# Swap by swap: a minibinder for a DsrE family protein

The target was a DsrE family protein.

Target sequence: MPGKFVVSISCAKDDTDKATVGFVIANAAVASDKDTVVFLSTEGVRLSQAGYADDIHEEGFAPLKELMSNFAAAGGVIYVCSPCFKKRSLDEDNLVAGAKIVGGAKLVEFMGEGAPSISY

Starting binder sequence: SNGVRRLARELEAAGGSSERIADAVTRFLRRLGFDVLADGMRLLITRIESGADLEEFRQAMLDMLRDMPPDASRDEIIERHRRVYRRFRLRFLQ

Structure prediction before any mutation:
Amino acid sequence: MPGKFVVSISCAKDDTDKATVGFVIANAAVASDKDTVVFLSTEGVRLSQAGYADDIHEEGFAPLKELMSNFAAAGGVIYVCSPCFKKRSLDEDNLVAGAKIVGGAKLVEFMGEGAPSISY
Amino acid sequence: SNGVRRLARELEAAGGSSERIADAVTRFLRRLGFDVLADGMRLLITRIESGADLEEFRQAMLDMLRDMPPDASRDEIIERHRRVYRRFRLRFLQ
């Protein structure tokens, strides 16, 4: 069974540097054959919206939209915090590839199987 | 299936052409509805700059197609392509 890994991202355009590095690490995890979840919470849930990340390009890194699409191509999964999403009145019909709106119990279930994590 | 054999023949004919390899792989994957992986594969293949690395990738694809069960499900086909993608992406993508 592949090992599990979680990258928690709580930033979006309020800190594009952290949002970008979070997905760089998430891509390294899937490339290392980890069963990998990115958990988006607070402002980070805005990254779940198709088109939102299109203009995010940190110097020295690939564009965030490219990092996110590479993560999905590799089979990575994005968990989106449901109350954070609803609070911001986001569009559940406009999710990026690999994104699912979940409650906290789903994240806890995944991590409870022994998933190391890192937060941005 | 006929699609898998066709892709193998196209990869054999493509030789060292990055464009022909990417076109063959992405056309196959898009026909099966795997657009996200197809886009990922095109990006990966275009980032491989060395002829030796590109030949390694082409051969890995051919080996995967040769080993494909004749009645492989759609899910098995995508997962086998994803394994090749994951093997190479850390070397060439962020």

All structures and binding changes were computed rather than measured, and reflect how favorable each variant's predicted interface looked.

## Design 1: Q94V

The binder's last residue, Q94, lay against target F61 and A62 and hydrogen-bonded to the A62 backbone. Introducing Q94V decreased the predicted affinity. The variant could not be placed reliably, perhaps because valine lacks glutamine's reach and hydrogen-bonding amide. The starting binder remained the parent sequence, the one on which further swaps were made.

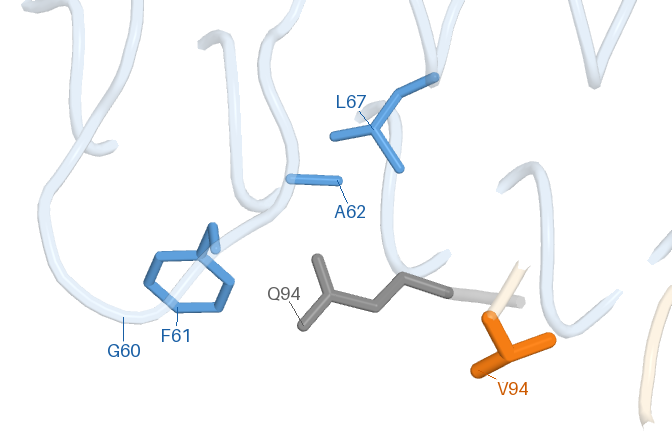
Q94V near target F61, A62 and L67, with the old side chain gray, the new one orange and target residues blue. Each close-up shows one of several predicted models, with close polar atoms joined by dashes; some don't hold up in repeat predictions, and the text doesn't count them.

## Design 2: T26S, D63R and R89F

Binder R89 touched and hydrogen-bonded to target N27, while binder T26 and D63 made no lasting target contact. The three swaps left the modelled hold much tighter, and this became the parent sequence.

F89 settled against target N27, V30, A31, N70 and A74, and binder L90 and L93 gained contacts with target N27 and N70, respectively. This alanine- and valine-lined patch probably suited a hydrophobic ring better than a charged arginine, although R89F was not tested alone.

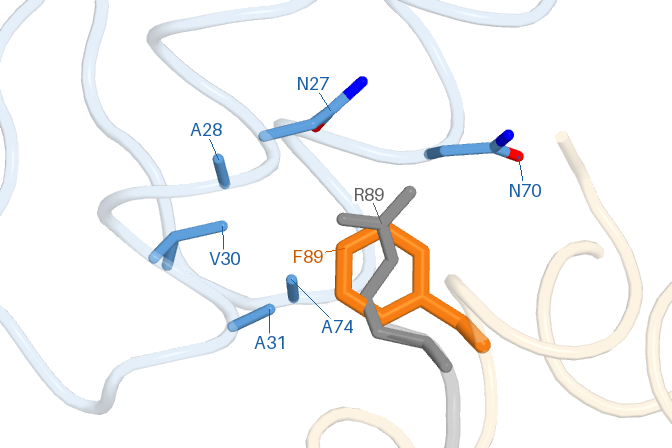
R89F among target N27, V30, A31, N70 and A74.

## Design 3: L37Y, R47H and R82M

Binder L37 rested on target A73, and R47 formed a salt bridge with target E66. Binder R82 hydrogen-bonded to the target's A73 backbone and lay over A74 and G75. Versus the parent sequence, the design was predicted to bind far worse. No dependable complex emerged. Histidine may have broken the salt bridge, or tyrosine crowded the helix face, but the effects could not be separated.

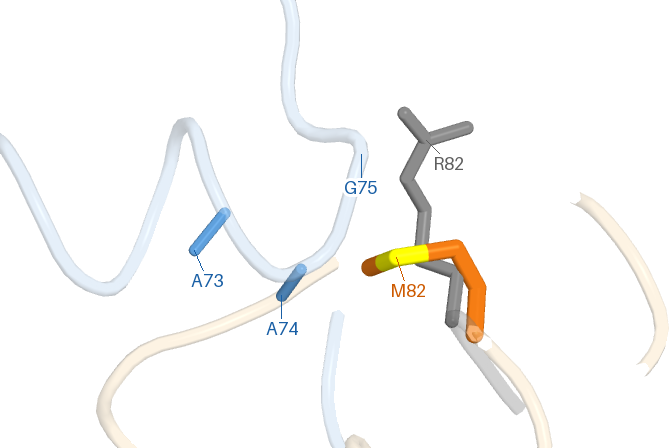
R82M by target A73, A74 and G75, with the variant overlaid on the parent's pose.

## Design 4: Y85Q

The ring of binder Y85 covered target A73 and A74. The Y85Q variant was predicted to be much the weaker binder, with no well-defined position on the target. Small alanines leave room for a broad ring to lie close, and a flexible, polar glutamine probably could not replace that fit.

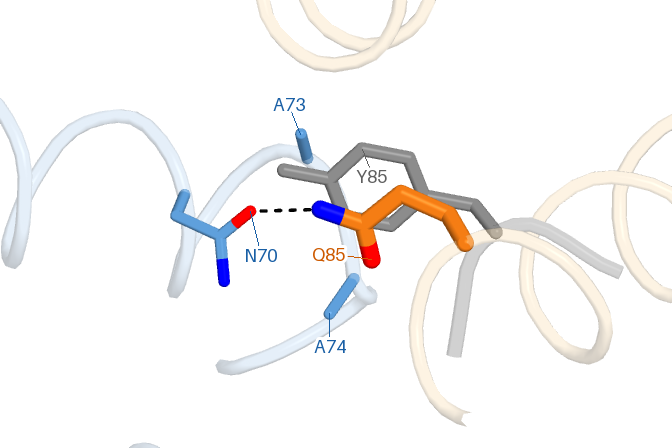
Y85Q beside target N70, A73 and A74.

## Design 5: L37R, R82V and R86Q

Binder L37 and R82 both met target A73. Binder R86 touched target V30 and A74, hydrogen-bonded to the A74 backbone and paired with target D33. Introducing these swaps sharply decreased the computed affinity and left the binding geometry uncertain. Plausible costs included a charge beside alanine, a lost backbone hydrogen bond and a lost salt bridge.

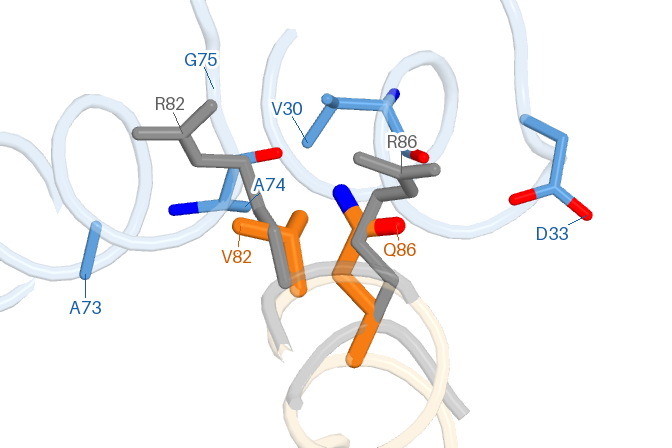
R86Q and R82V near target V30, D33, A73 and A74, superposed on the parent's pose.

## Design 6: V36W, L37W and Y85L

Binder V36 nestled against target A72, A73 and A97, and binder L37 and Y85 also leaned on A73. The swaps left the predicted hold far looser, with no convincing docked arrangement. The tryptophans may have been too bulky for this close approach, though losing the Y85 ring might have been enough.

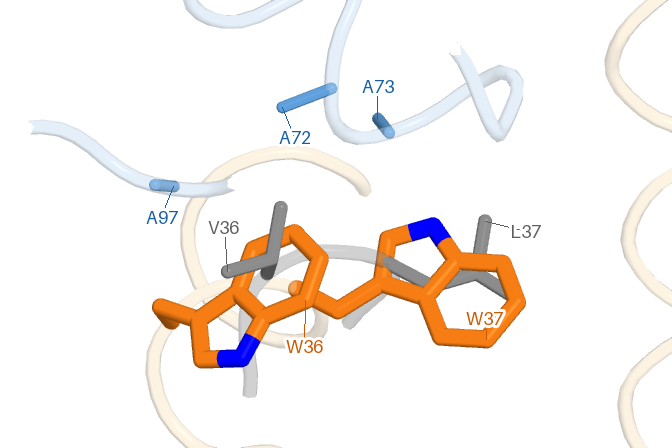
V36W and L37W by target A72, A73 and A97, laid onto the parent's pose.

## Design 7: R31E, L43D and F89R

Binder R31 had no persistent target contact, L43 grazed target E66 and N70, and F89 covered the patch around target V30 and A31. This design bound far worse than the parent sequence in the prediction.

R89 now formed a salt bridge with target E66 and a hydrogen bond to N70, leaving the nonpolar patch. Binder E31 and D43 held no steady contacts, and L37, L90 and L93 lost theirs with target A73, N27 and N70, respectively. The new polar bonds apparently did not repay the lost packing.

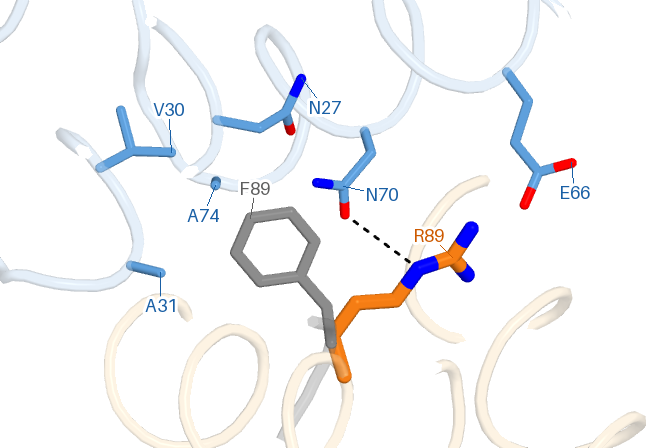
F89R with target N27, V30, A31, E66, N70 and A74.

## Design 8: R82Q

Binder R82 stretched over target A74 and G75 and hydrogen-bonded to the A73 backbone. The R82Q variant was predicted to be the stronger binder, and it became the parent sequence.

Q82 kept the backbone hydrogen bond but not the packing, and binder L93 lost touch with target N70. A shorter, neutral donor seemed sufficient here, but the contacts did not explain the gain.

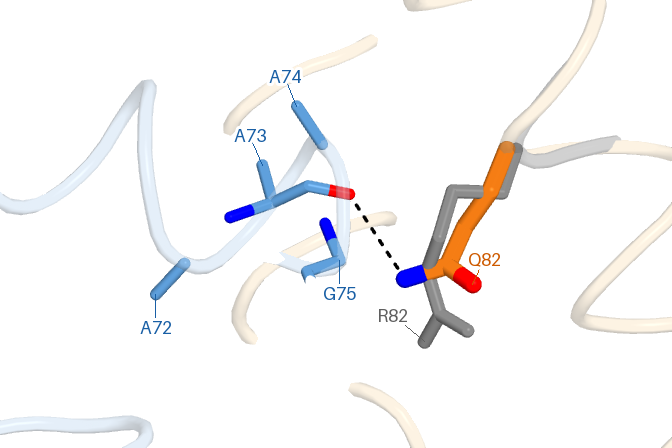
R82Q alongside target A72, A73, A74 and G75.

## Design 9: G15A, E19R and R66Y

Binder G15 sat in a loop and binder E19 and R66 in helices, none in regular contact with the target. Introducing the three swaps greatly decreased the expected affinity, and the binder's placement became unreliable. The contacts offered no explanation.

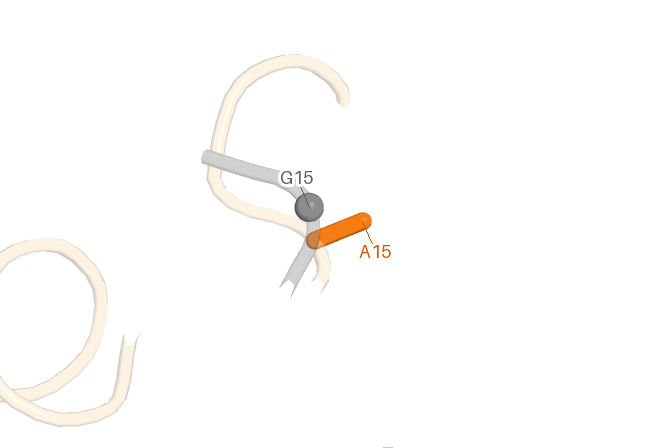
G15A overlaid on the parent's pose, with no target residue near enough to draw.

## Design 10: G15A, E19R and I21M

Here G15A and E19R came with a swap at I21, a residue of the binder's second helix that also lacked steady target contact. The modelled hold stayed about as it was, and the parent sequence was kept. None of the new residues engaged the target. The contrast with design 9 suggested that the third swap mattered in this background.

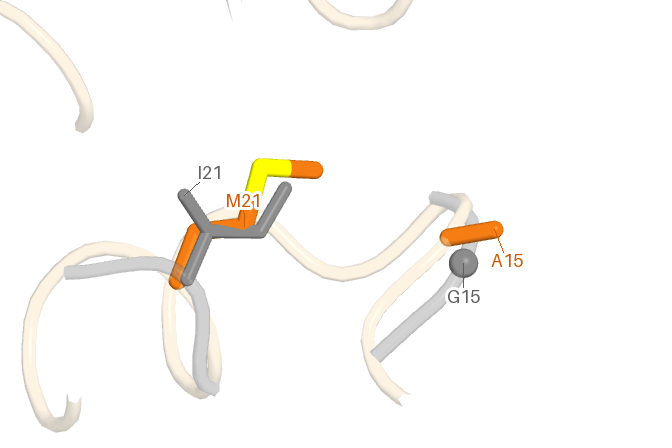
G15A and I21M, with no target residue within drawing range.

## Design 11: G15A

This design isolated the swap at binder G15, away from the interface. G15A was predicted to bind about as well as the parent sequence and was not carried forward. The alanine made no lasting target contact, and the loop seemed to tolerate its methyl group.

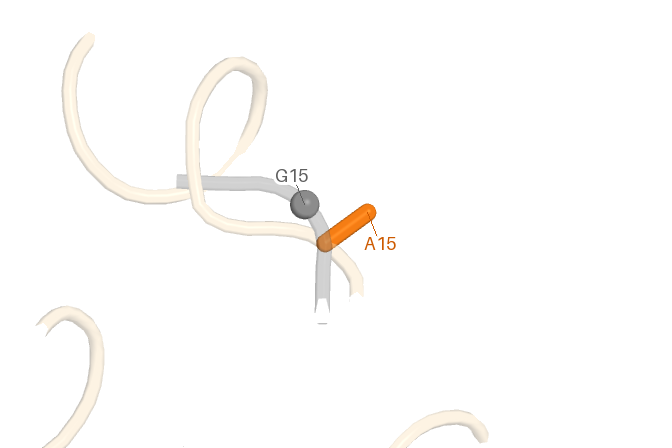
G15A, too far from the target for any target residue to appear.

## Design 12: V36Q, L43K and Q94Y

Binder V36 sat on target A72, A73 and A97, and L43 on target E66. By now binder Q94 touched target N27 and L67 and hydrogen-bonded to N27. The variant was computed to be by far the weaker binder.

Q36 kept the alanine contacts and added a hydrogen bond to the target's S69 backbone, and Y94 hydrogen-bonded to target N27 and N70. However, K43 only brushed target S69 and N70, binder R47 lost its salt bridge to target E66, and L90 left target N27. Those losses may have outweighed the new bonds.

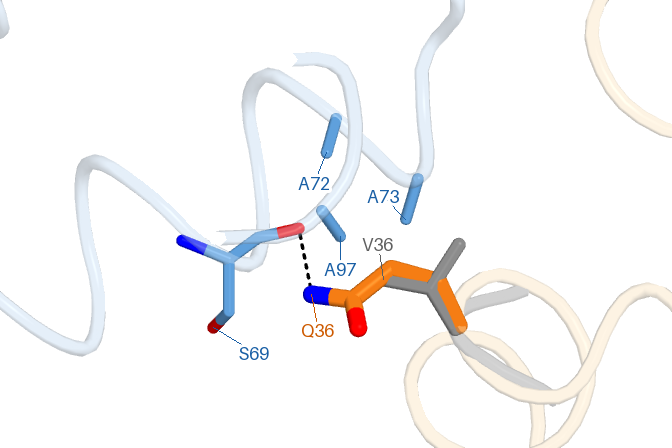
V36Q against target S69, A72, A73 and A97.

## Design 13: F34I, L43F and Y85R

Binder F34 skimmed target A72, and L43 touched target E66. Binder Y85 covered target A73 and A74 and now also hydrogen-bonded to N70. The swaps left the predicted hold much looser, with no trustworthy complex. Replacing the ring over the alanines with a charge was a likely cause, given design 4, although the other swaps may have contributed.

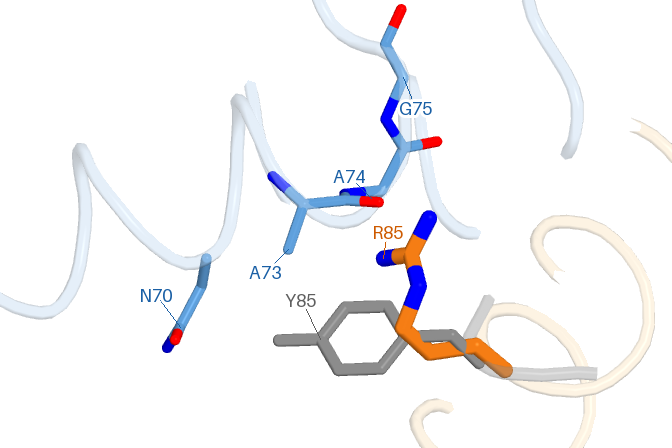
Y85R near target N70, A73 and A74, superposed on the parent's pose.

## Design 14: L37V, F89T and L90I

Binder L37 touched target A73, F89 spanned target N27, V30, A31, N70 and A74, and L90 met target N27 and A31. The design was predicted to bind far worse than the parent sequence.

V37 scarcely reached target A73, T89 kept only target N70, and I90 only target A31. All three new side chains branch close to the backbone, which probably limited their reach and may have suited the helices less well.

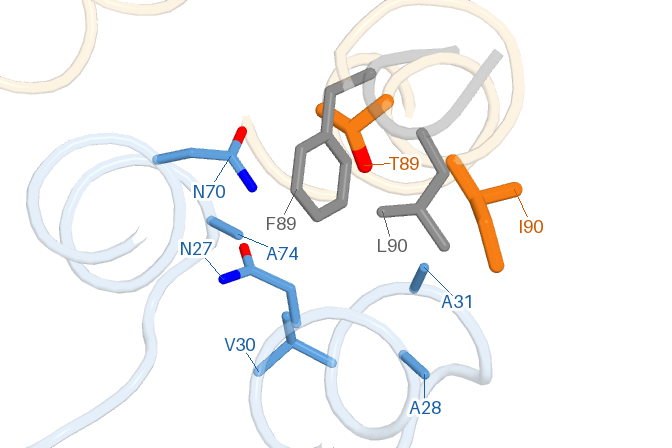
F89T and L90I facing target N27, V30, A31, N70 and A74.

## Design 15: R66Y, I78L and F89M

Binder R66 and I78 had no steady target contacts, while F89 occupied the patch around target V30, A31 and A74. Introducing these swaps increased the predicted affinity, giving a new parent sequence.

M89 touched the same target residues as F89, and binder L93 regained target N70. Flexible methionine may have fitted the patch more comfortably, but the other swaps could have helped indirectly. R66Y, also present in design 9, was evidently acceptable in this combination.

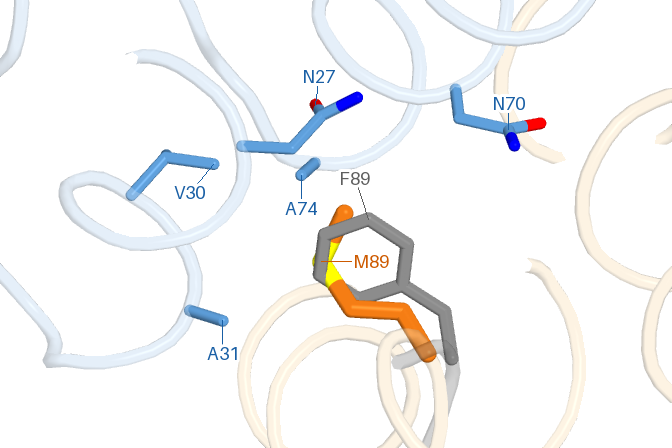
F89M amid target N27, V30, A31, N70 and A74.

## Design 16: G40W, R47N and Y85V

Binder G40 just reached target A73, R47 paired with target E66, and Y85 engaged target N70, A73 and A74. The variant was expected to be much the weaker binder and had no reliable placement. Tryptophan probably lacked room where glycine had been, and the salt bridge and tyrosine ring were given up too.

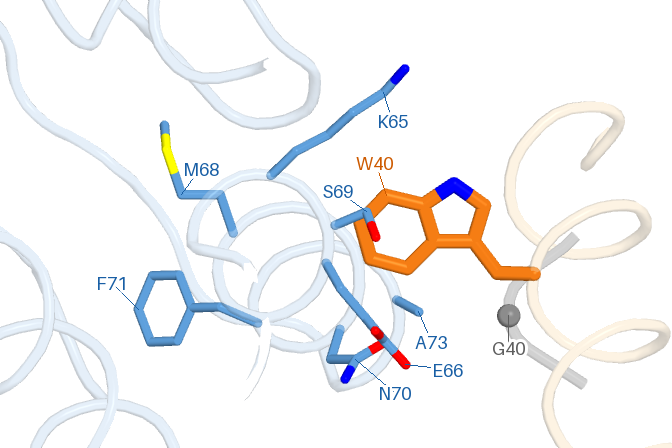
G40W near target E66, S69, N70 and A73, laid onto the parent's pose.

## Design 17: Y85D

Binder Y85 lay on target A73 and A74 and hydrogen-bonded to N70. Y85D alone left the computed hold far looser, and no clear binding mode remained. A short, charged aspartate presumably could neither cover the alanines nor be buried comfortably against them.

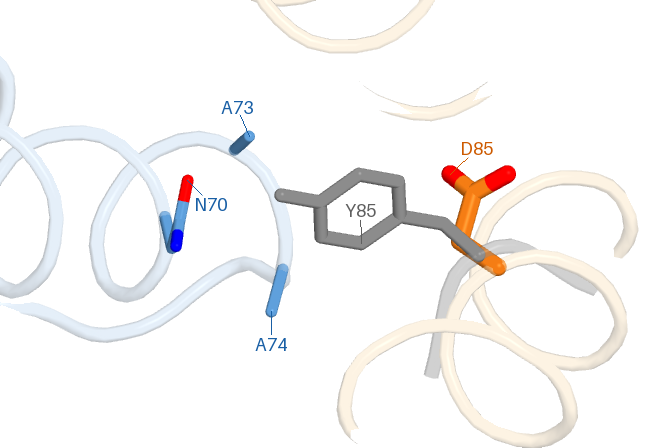
Y85D by target N70, A73 and A74, overlaid on the parent's pose.

## Design 18: L43Q, R86E and L93F

Binder L43 touched target E66, and L93 target N70. Binder R86 lay along target V30, A31 and A74, bonding to the A74 backbone and to D33. This design bound far worse in the prediction, could not be docked with confidence and was dropped. Repulsion between binder E86 and target D33 was a plausible cause, though that swap was not isolated.

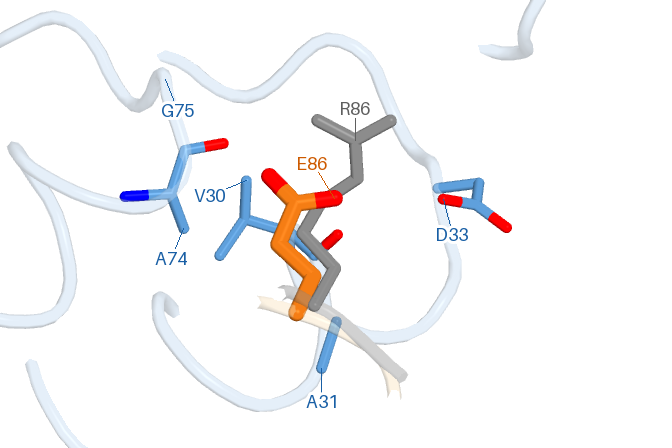
R86E near target V30, A31, D33 and A74, superposed on the parent's pose.

## The swaps carried forward

Design 15 was the best overall, with a confidently modelled interface and far better predicted binding than the start. It carried T26S, D63R, R66Y, I78L, R82Q and R89M.

Final binder sequence: SNGVRRLARELEAAGGSSERIADAVSRFLRRLGFDVLADGMRLLITRIESGADLEEFRQAMLRMLYDMPPDASRDEILERHQRVYRRFMLRFLQ

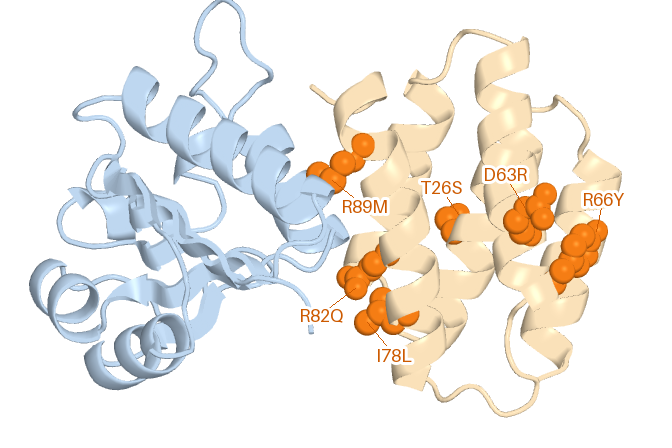
The final complex, with the target pale blue, the binder pale orange and side chains that differ from the start as orange spheres.

## What this target wants from a binder

The predictions favored close, nonpolar packing of the binder's third and fifth helices on the target's alanine-rich surface. The clearest case was tyrosine at binder position 85, covering target A73 and A74 and hydrogen-bonding to N70. The better designs also had methionine or phenylalanine at 89, over target V30 and A31, with L90 alongside and the modestly sized V36 and L37 on target A73.

Around that core, the predictions preferred glutamine to arginine at binder position 82 for bonding to the target backbone, and glutamine to valine at 94. Binder R47 and R86 matched target E66 and D33, with binder L43 also resting on E66, although these positions were only changed in combination.

The predictions argued against glutamine or aspartate at binder position 85. Less certainly, since the swaps came in groups, they also disfavored short or charged residues at 89, bulky rings at 36, 37 and 40, and giving up either salt bridge. Extra hydrogen bonds did not rescue designs that lost packing elsewhere.